The target is an OmpR/PhoB-type domain-containing protein.

Target sequence: MLEPVHISKTEFEGSDWQELLEEEGIEAILVERLEELDSLTPEEAPNIAVLDMAVLTASDMQECVERCSSLKLPTIALVPQNLVSALNIRLELDDFVSSPPNSEELVTRVKQVLWRTRSEQSDDIIRVGDLLINPSSYEVVLRGRRVNLRYKEYELLRLLATNPGRVYTRDALLSTIWGYDYFGGTRTVDVHIRRLRSKIEDAEHPYIETIWNVGYRFRDVSGA

Starting binder sequence: MTLRERVQRAQERIDRAARAARARGEEYDFDSPPDEDYYILLAGDDGEDSAEYQSMLARLERRQ

Co-folded model of the target and the binder:
């Protein structure tokens, strides 16, 4: 029985690496033809697509990448060694690996892409000096240490830090974060700011300014 | 007295102090309220079972 590129297929027949990934809850599909993407919806999309450049044309590669992008499906290309230097750097691949791939290498690169994709939600990370705010995880890190904020403290910090220099009145903060029907009043804002400041500020690291008789703003530290 | 009523009374106490300061031509420091009002106002979100609020209630009960 004659099979094309059979030695490569032995390395690619990837029950090995797909099974390893499945044990970690990661579903990866191997794409050898453009039509394999036609049946996918965002609800049905796996965690990552492996695009086999040995069998996909350059035109198919481009369309696969575009379709995966619309599905928010990260991509890794398997690139034959003789085609690595010709790989179109404008393709928006998340990574590539020489084919035939070592299973451990491919698994590691898949994990890196998925980790990086979650960290690309960190393009939303608000960074002000030593303060990092991750909206995806609700984590706040100050000078390398996690800061434990209550929910309203976190929401105040995020709103203010997202709009540095902007003055928010106490009424605006109350309505935006607590809502119009909250049974307390603007003093609720003040006590939450006080508790937030006790967790993130000291004399050398002020972040939130009181604007007398108006409200609060996050210091605009551009150029500082 | 319910938590909601305690929060509203704490709000009113602080508002009165702020108005009195303004009548004197002064700025009111909203970090200055007594710890009791501070913890009462926080309990509006943290809930009645928070350790801070319960500790404050225990202190009030000992004073009465």
């Amino acid at each position: 029985m004659l099979e094309p590129v059979h030695i490569s297929k032995t390395e690619f027949e990837g029950s090995d690496w797909q099974e390893l990934l499945e044990e970690e809850g990661i579903e990866a599909i191997l794409v050898e033809r453009l039509e394999e993407l036609d049946s996918l919806t965002p609800e049905e999309a796996p965690n990552i697509a492996v695009l086999d450049m040995a069998v996909l044309t350059a035109s198919d590669m481009q369309e696969c990448v575009e379709r995966c992008s619309s599905l928010k499906l990260p991509t890794i290309a398997l690139v034959p060694q003789n085609l690595v230097s010709a790989l179109n750097i404008r393709l928006e691949l998340d990574d590539f690996v020489s084919s035939p791939p070592n299973s451990e290498e491919l698994v590691t690169r898949v994990k890196q892409v998925l980790w990086r994709t979650r960290s690309e939600q960190s393009d939303d990370i608000i960074r002000v000096g030593d303060l990092l705010i991750n909206p995806s995880s609700y984590e706040v890190v100050l000078r390398g240490r996690r800061v434990n904020l209550r929910y309203k403290e976190y929401e105040l910090l995020r709103l203010l830090a997202t709009n540095p220099g902007r003055v928010y009145t106490r009424d605006a903060l109350l309505s935006t974060i607590w809502g119009y029907d909250y049974f307390g009043g603007t003093r609720t804002v003040d006590v939450h700011i006080r508790r937030l400041r006790s967790k993130i500020e000291d004399a050398e690291h002020p972040y939130i300014e009181t604007i007398w008789n108006v409200g609060y703003r996050f210091r605009d530290v551009s150029g500082a | 007295m319910t938590l909601r009523e305690r929060v509203q009374r704490a709000q009113e106490r602080i508002d009165r102090a702020a108005r009195a300061a303004r009548a004197r031509g002064e700025e009111y420091d909203f970090d200055s309220p007594p710890d009791e009002d501070y913890y009462i106002l926080l309990a509006g979100d943290d809930g009645e079972d928070s350790a801070e609020y319960q500790s404050m209630l225990a202190r009030l009960e000992r004073r009465q």

All structures and changes in binding described here are computed predictions, not measurements.

The first trial makes Asp45Ser + Asp46Tyr in the binder's second helix, and the modelled interface improves. Ser45 keeps the aspartate's hydrogen bonds to target Trp178 and His192, and its backbone, like that of binder Gly44, now bonds to target Tyr182. Tyr46 gives up salt bridges to target Arg150 and Arg195, but lies against Arg150 and Lys152 and hydrogen-bonds to the Lys152 backbone. Binder Glu52 takes over the pairing with Arg150. Neither swap can be credited alone, and both enter the parent sequence, the best design so far.

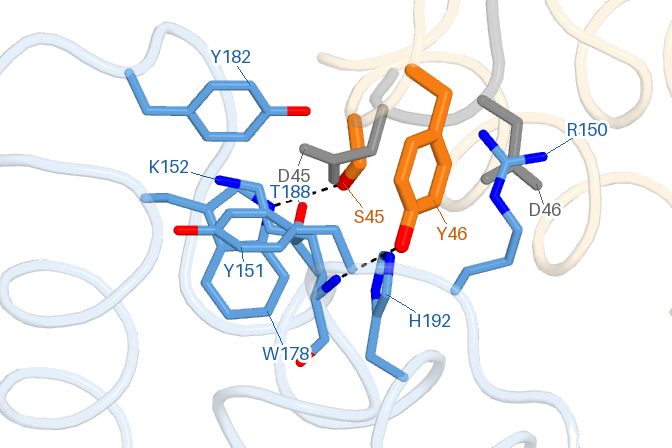
Asp45Ser + Asp46Tyr near target Arg150, Lys152, Trp178, Tyr182 and His192, with old side chains gray, new ones orange and target residues blue. Dashes in these pictures mark polar contacts in a single prediction; some don't hold up in repeat predictions, and the text doesn't count them.

Asp35Asn, in the same helix, is expected to reduce affinity. Asp35 forms a salt bridge with target Arg194, whereas the similarly shaped but neutral asparagine finds no lasting partner. The charge probably matters, and Asp35 stays.

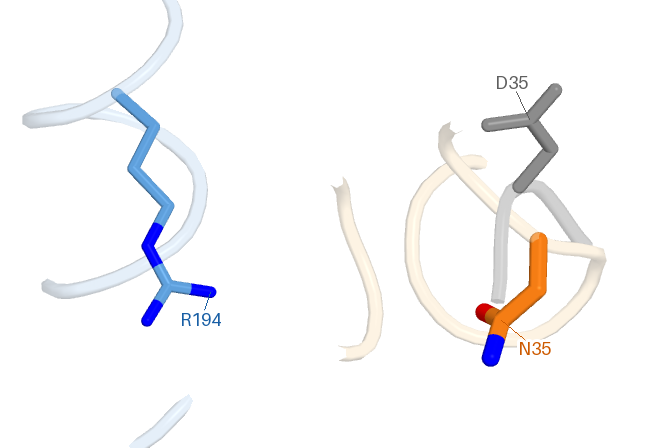
Asp35Asn beside target Arg194.

With Gln11Phe + Ser45Thr, the modelled interface deteriorates sharply. In the first helix, Phe11 still touches target Gly185 and Arg187 but cannot make the glutamine's hydrogen bonds to their backbone. Thr45 retains the serine's bonds and adds contact with target Lys152, Trp178 and His192. The lost bonds are the likelier cause, though this trial cannot separate the swaps. Neither is kept.

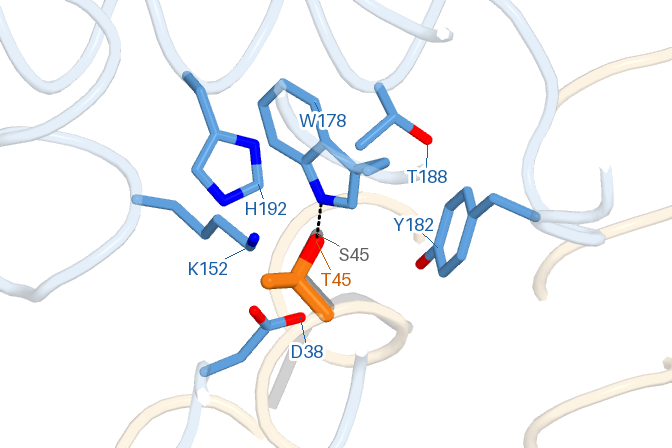
Ser45Thr among target Lys152, Trp178, Tyr182 and His192.

Gln11Met alone is expected to reduce affinity greatly. Methionine rests against target Gly184, Gly185 and Arg187, but like phenylalanine it lacks the amide that bonds to the backbone there. This stretch of the target appears to need a polar partner, so Gln11 remains.

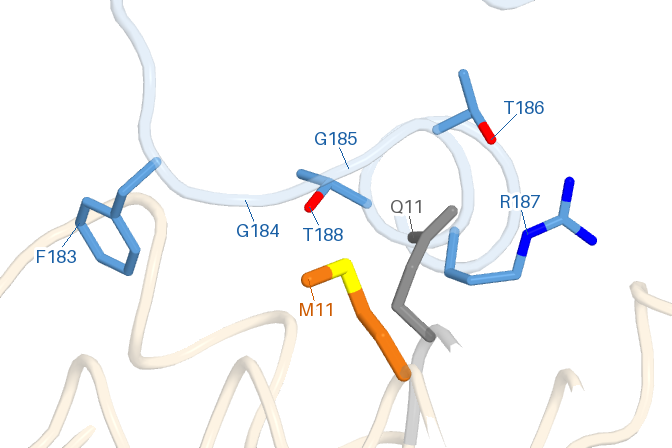
Gln11Met against the target stretch from Phe183 to Thr188.

The modelled interface deteriorates with Ser32Val, in the loop between the binder's first two helices. Serine has no stable contact, and valine reaches target Val191. However, target Arg194 loses its hydrogen bond to the binder's Asp31 backbone and its salt bridge to Asp35, pairing with the Asp31 side chain instead. The hydrophobic gain seems not to repay this rearrangement, and the swap is dropped.

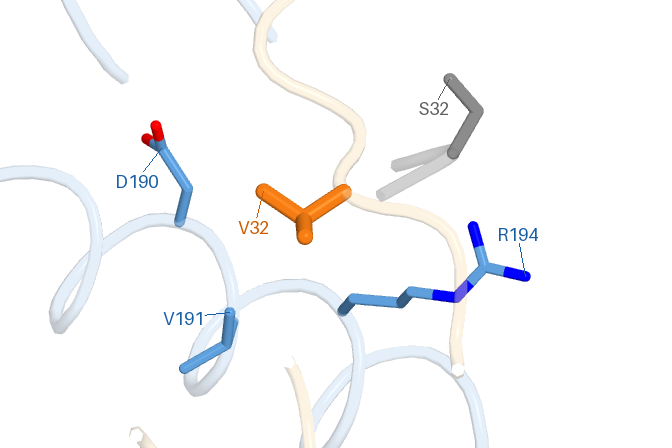
Ser32Val near target Asp190, Val191 and Arg194.

Ser32Leu brings a large drop in expected affinity. Leu32 bonds to target Arg194 through its backbone, but the Asp31 backbone bond is again lost, and binder Phe30 leaves target Arg170. Both larger side chains may unsettle the loop, and the parent sequence keeps Ser32.

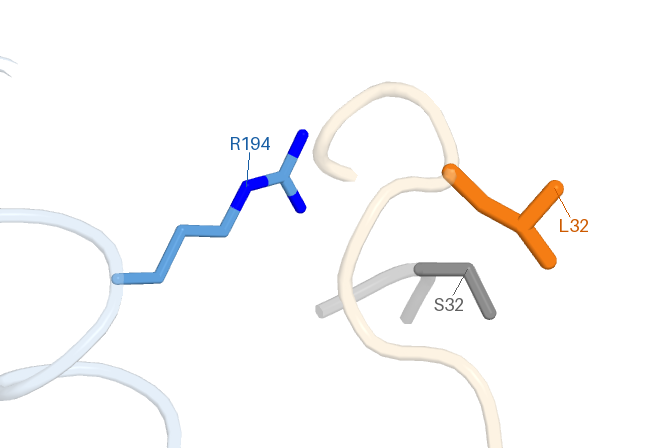
Ser32Leu beside target Arg194.

Under Glu26Leu + Glu52Pro, the modelled interface deteriorates severely. Glu26, in the loop, only grazes target Trp212, and leucine holds no contact. Glu52, in the third helix, bridges target Arg150 and Arg195, while proline engages neither and may also distort the helix. Position 52 is the stronger suspect, but the effects are not separated, and both swaps are discarded.

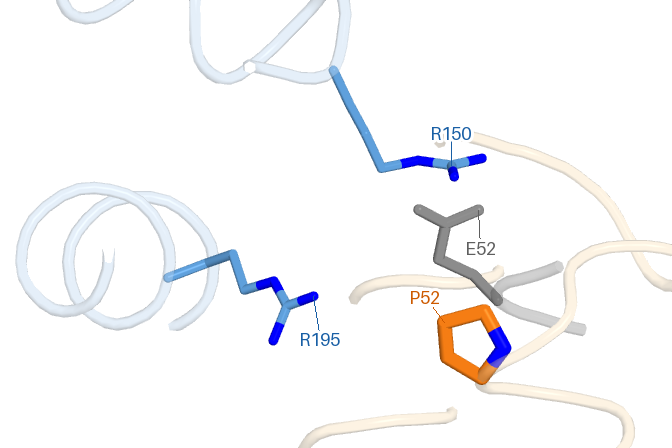
Glu52Pro with target Arg150 and Arg195.

Glu52Asp is expected to reduce affinity. Aspartate preserves the charge and the salt bridge to target Arg150 but loses Arg195. Being a methylene shorter, it probably cannot serve both arginines, so Glu52 is retained.

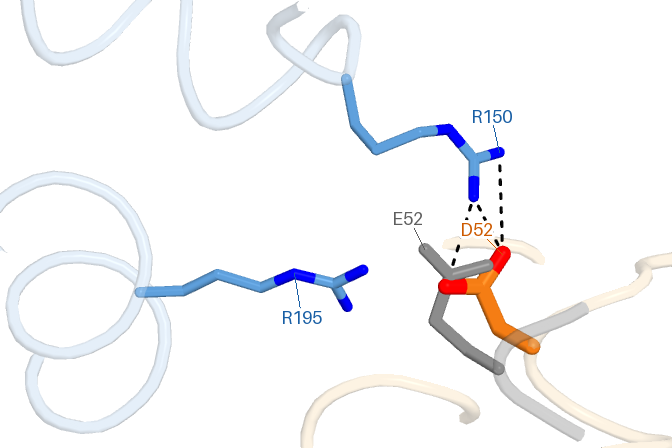
Glu52Asp with target Arg150 and Arg195.

Ala18Val, in the first helix, is expected to enhance affinity. Alanine has no regular contact with the target, and valine only brushes Arg187. Elsewhere, binder Arg22 gains a hydrogen bond to target Asn213, and Phe30 meets target Trp212. The benefit may be indirect, with the larger side chain adjusting how the helix and loop sit. Val18 joins the parent sequence.

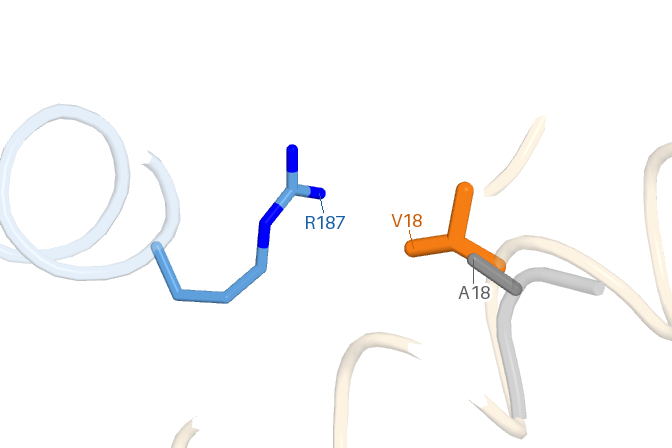
Ala18Val near target Arg187.

For Glu52Gln, the modelled interface deteriorates markedly. Glutamine matches the length of glutamate but has no charge, and the salt bridges to target Arg150 and Arg195 give way to a faint touch on Arg150. Together with the aspartate result, this suggests that both charge and reach count. The swap is not adopted.

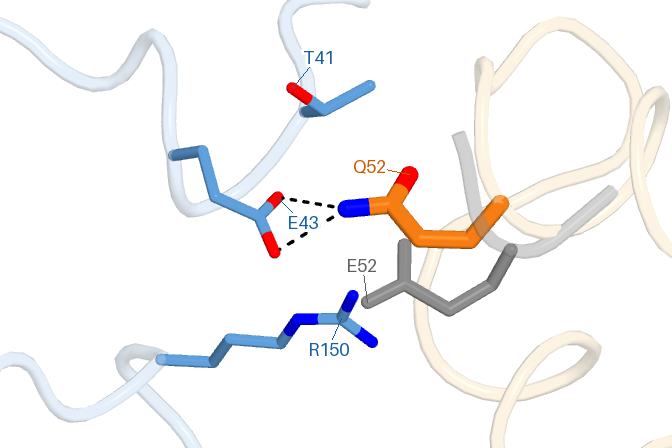
Glu52Gln near target Arg150, Thr41 and Glu43, with the old binder laid onto the new pose.

Gly44Ile, in the second helix, is expected to reduce affinity substantially. Isoleucine contacts target Tyr182 and Phe183 but forfeits the glycine's backbone hydrogen bond to Tyr182, and binder Tyr46 loses its hold on target Lys152. A branched side chain probably keeps the helix from approaching closely enough. Gly44 stays.

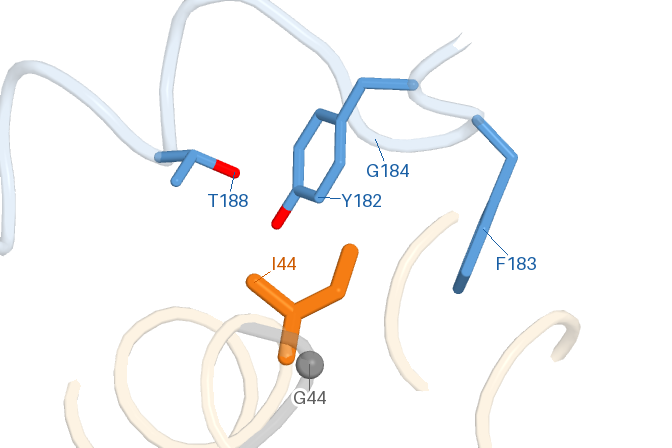
Gly44Ile beside target Tyr182, Phe183, Gly184 and Thr188.

The loop swap Phe30Asp makes the modelled interface deteriorate. The phenyl ring lies against target Arg170, Arg187, Asp190 and Trp212, and aspartate trades all this for a salt bridge to Arg187. Although the patch is rich in arginine, it seems better served by a broad ring than by a small acid. Phe30 is kept.

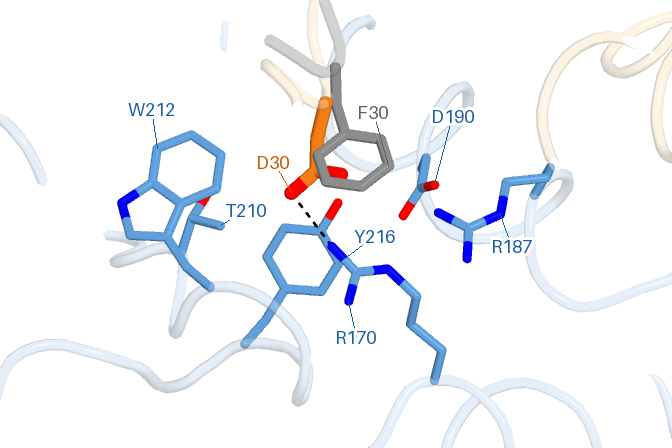
Phe30Asp amid target Arg170, Arg187, Asp190 and Trp212.

Expected affinity falls steeply with Tyr46Met. Tyrosine sits against target Arg150 and Lys152 and bonds to the Lys152 backbone, while methionine, with neither ring nor hydroxyl, merely skims Arg150. The salt bridge from binder Asp35 to target Arg194 also disappears. This supports a real role for Tyr46, which remains in the parent sequence.

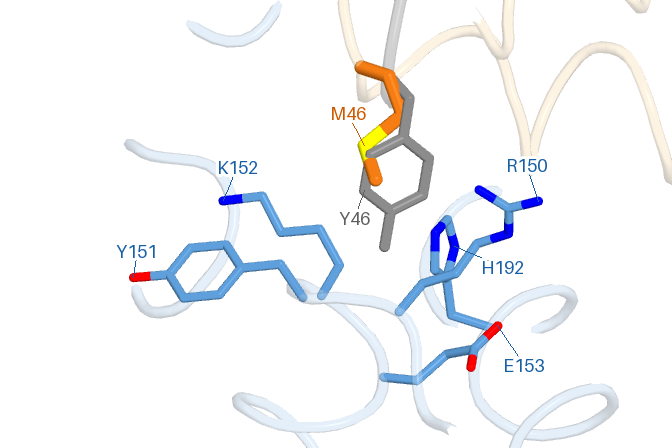
Tyr46Met near target Arg150, Lys152 and His192.

When Glu52Phe is tried, the modelled interface deteriorates. The ring rests against target Arg150, but the salt bridges and the contact with Arg195 are gone. That remaining contact may be why phenylalanine costs less than glutamine. Every replacement tried here loses Arg195, and the glutamate stays.

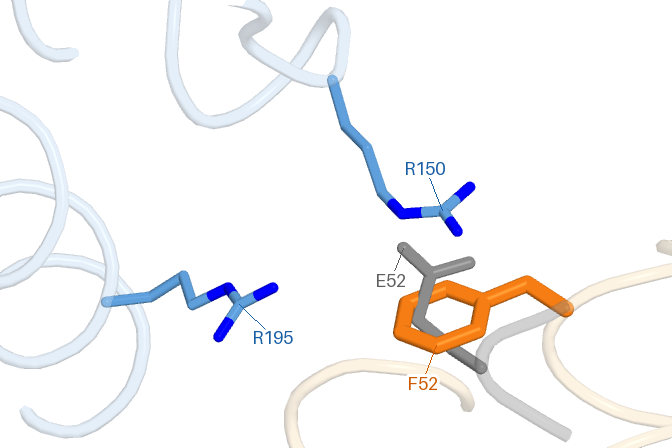
Glu52Phe with target Arg150 and Arg195.

Glu26Asp + Ser50Asn, both in binder loops, is expected to reduce affinity. Position 26 has no persistent contact before or after, and position 50 stays at the fringe of target Arg150, so their own contacts do not explain the result. Nearby, binder Ser45 loses its bond to target Tyr182, Glu52 loses its salt bridge to Arg150, and Tyr46 bonds to Glu153 instead of the Lys152 backbone. Neither swap can be singled out, and neither is carried forward.

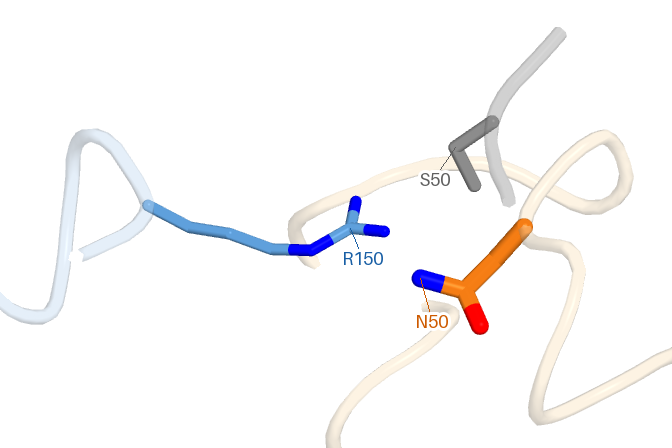
Ser50Asn near target Arg150.

With Pro33Ile, in the loop before the second helix, the modelled interface improves. Proline makes only marginal contact with target Arg194, whereas the backbones of Ile33 and binder Phe30 now both hydrogen-bond to it. Phe30 does lose target Trp212. Since the new bonds come from the main chain, release from proline's rigid geometry may matter more than the isoleucine side chain. Ile33 enters the parent sequence.

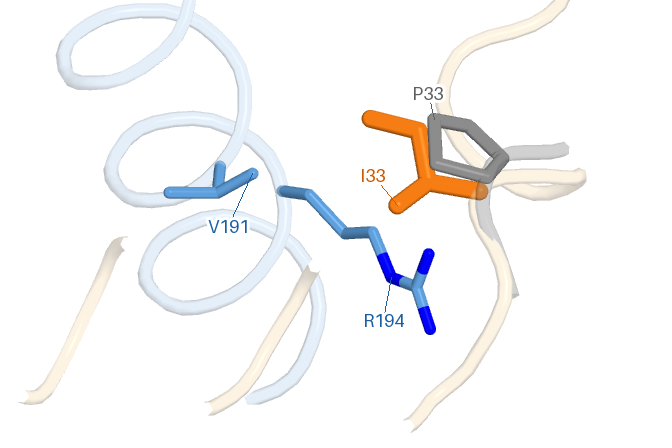
Pro33Ile beside target Val191 and Arg194.

Phe30Trp is expected to reduce affinity. Tryptophan keeps contact with target Arg187 and Asp190, along with the backbone bond to Arg194, but like aspartate it loses Arg170. Binder Gln11 and Asp31 also lose their hydrogen bonds to target Arg187 and Arg194, respectively. The larger ring may fit this site less well, and Phe30 stays.

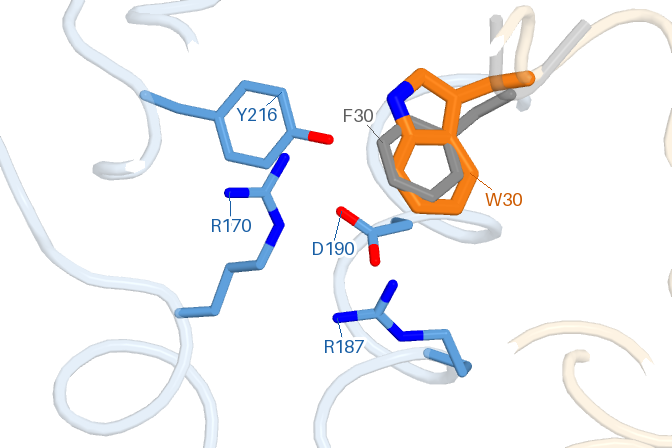
Phe30Trp among target Arg170, Arg187, Asp190 and Tyr216.

The best design overall carries Ala18Val + Pro33Ile + Asp45Ser + Asp46Tyr. Its modelled interface is confidently predicted and much improved over the start.

Final binder sequence: MTLRERVQRAQERIDRAVRAARARGEEYDFDSIPDEDYYILLAGSYGEDSAEYQSMLARLERRQ

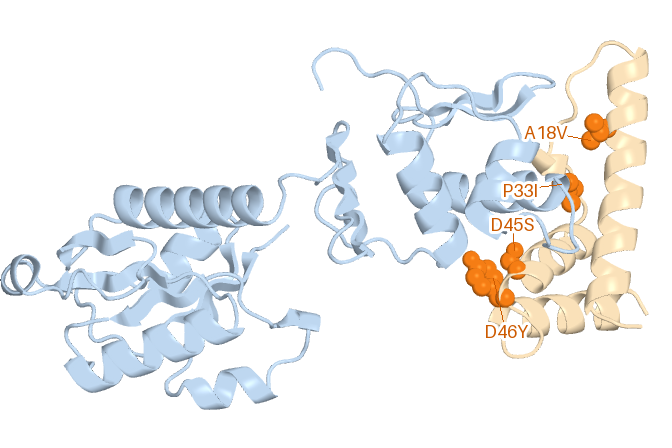
The whole final complex, with the target pale blue, the binder pale orange and side chains that differ from the start as orange spheres.

Against this target, the predictions favor a binder that meets an arginine-rich surface with well-placed acids, aromatic rings and backbone hydrogen bonds. Binder position 52 needs a glutamate to span target Arg150 and Arg195, and position 35 suits an aspartate facing Arg194. Phe30 fits the patch around target Arg170, Arg187 and Asp190, while Tyr46 offers Arg150 and Lys152 both a ring and a hydroxyl. Gln11 supplies an amide for the target backbone at Gly185 and Arg187. Gly44 and a small polar residue at 45 suit the close approach to target Tyr182, Trp178 and His192. Valine at 18 and isoleucine at 33 are also favored, probably for how they position the chain.

The final model also uses binder Tyr38, Leu41 and Leu42 around target Val191, Arg4 and Val7 against Phe183, and Ile14 and Asp15 at Arg187, though no trial varies them. The predictions disfavor neutralizing Asp35 or Glu52, shortening Glu52, making position 11 nonpolar, replacing the rings at 30 or 46, and adding hydrophobic bulk at 32 or 44, where new contacts come at the cost of existing hydrogen bonds.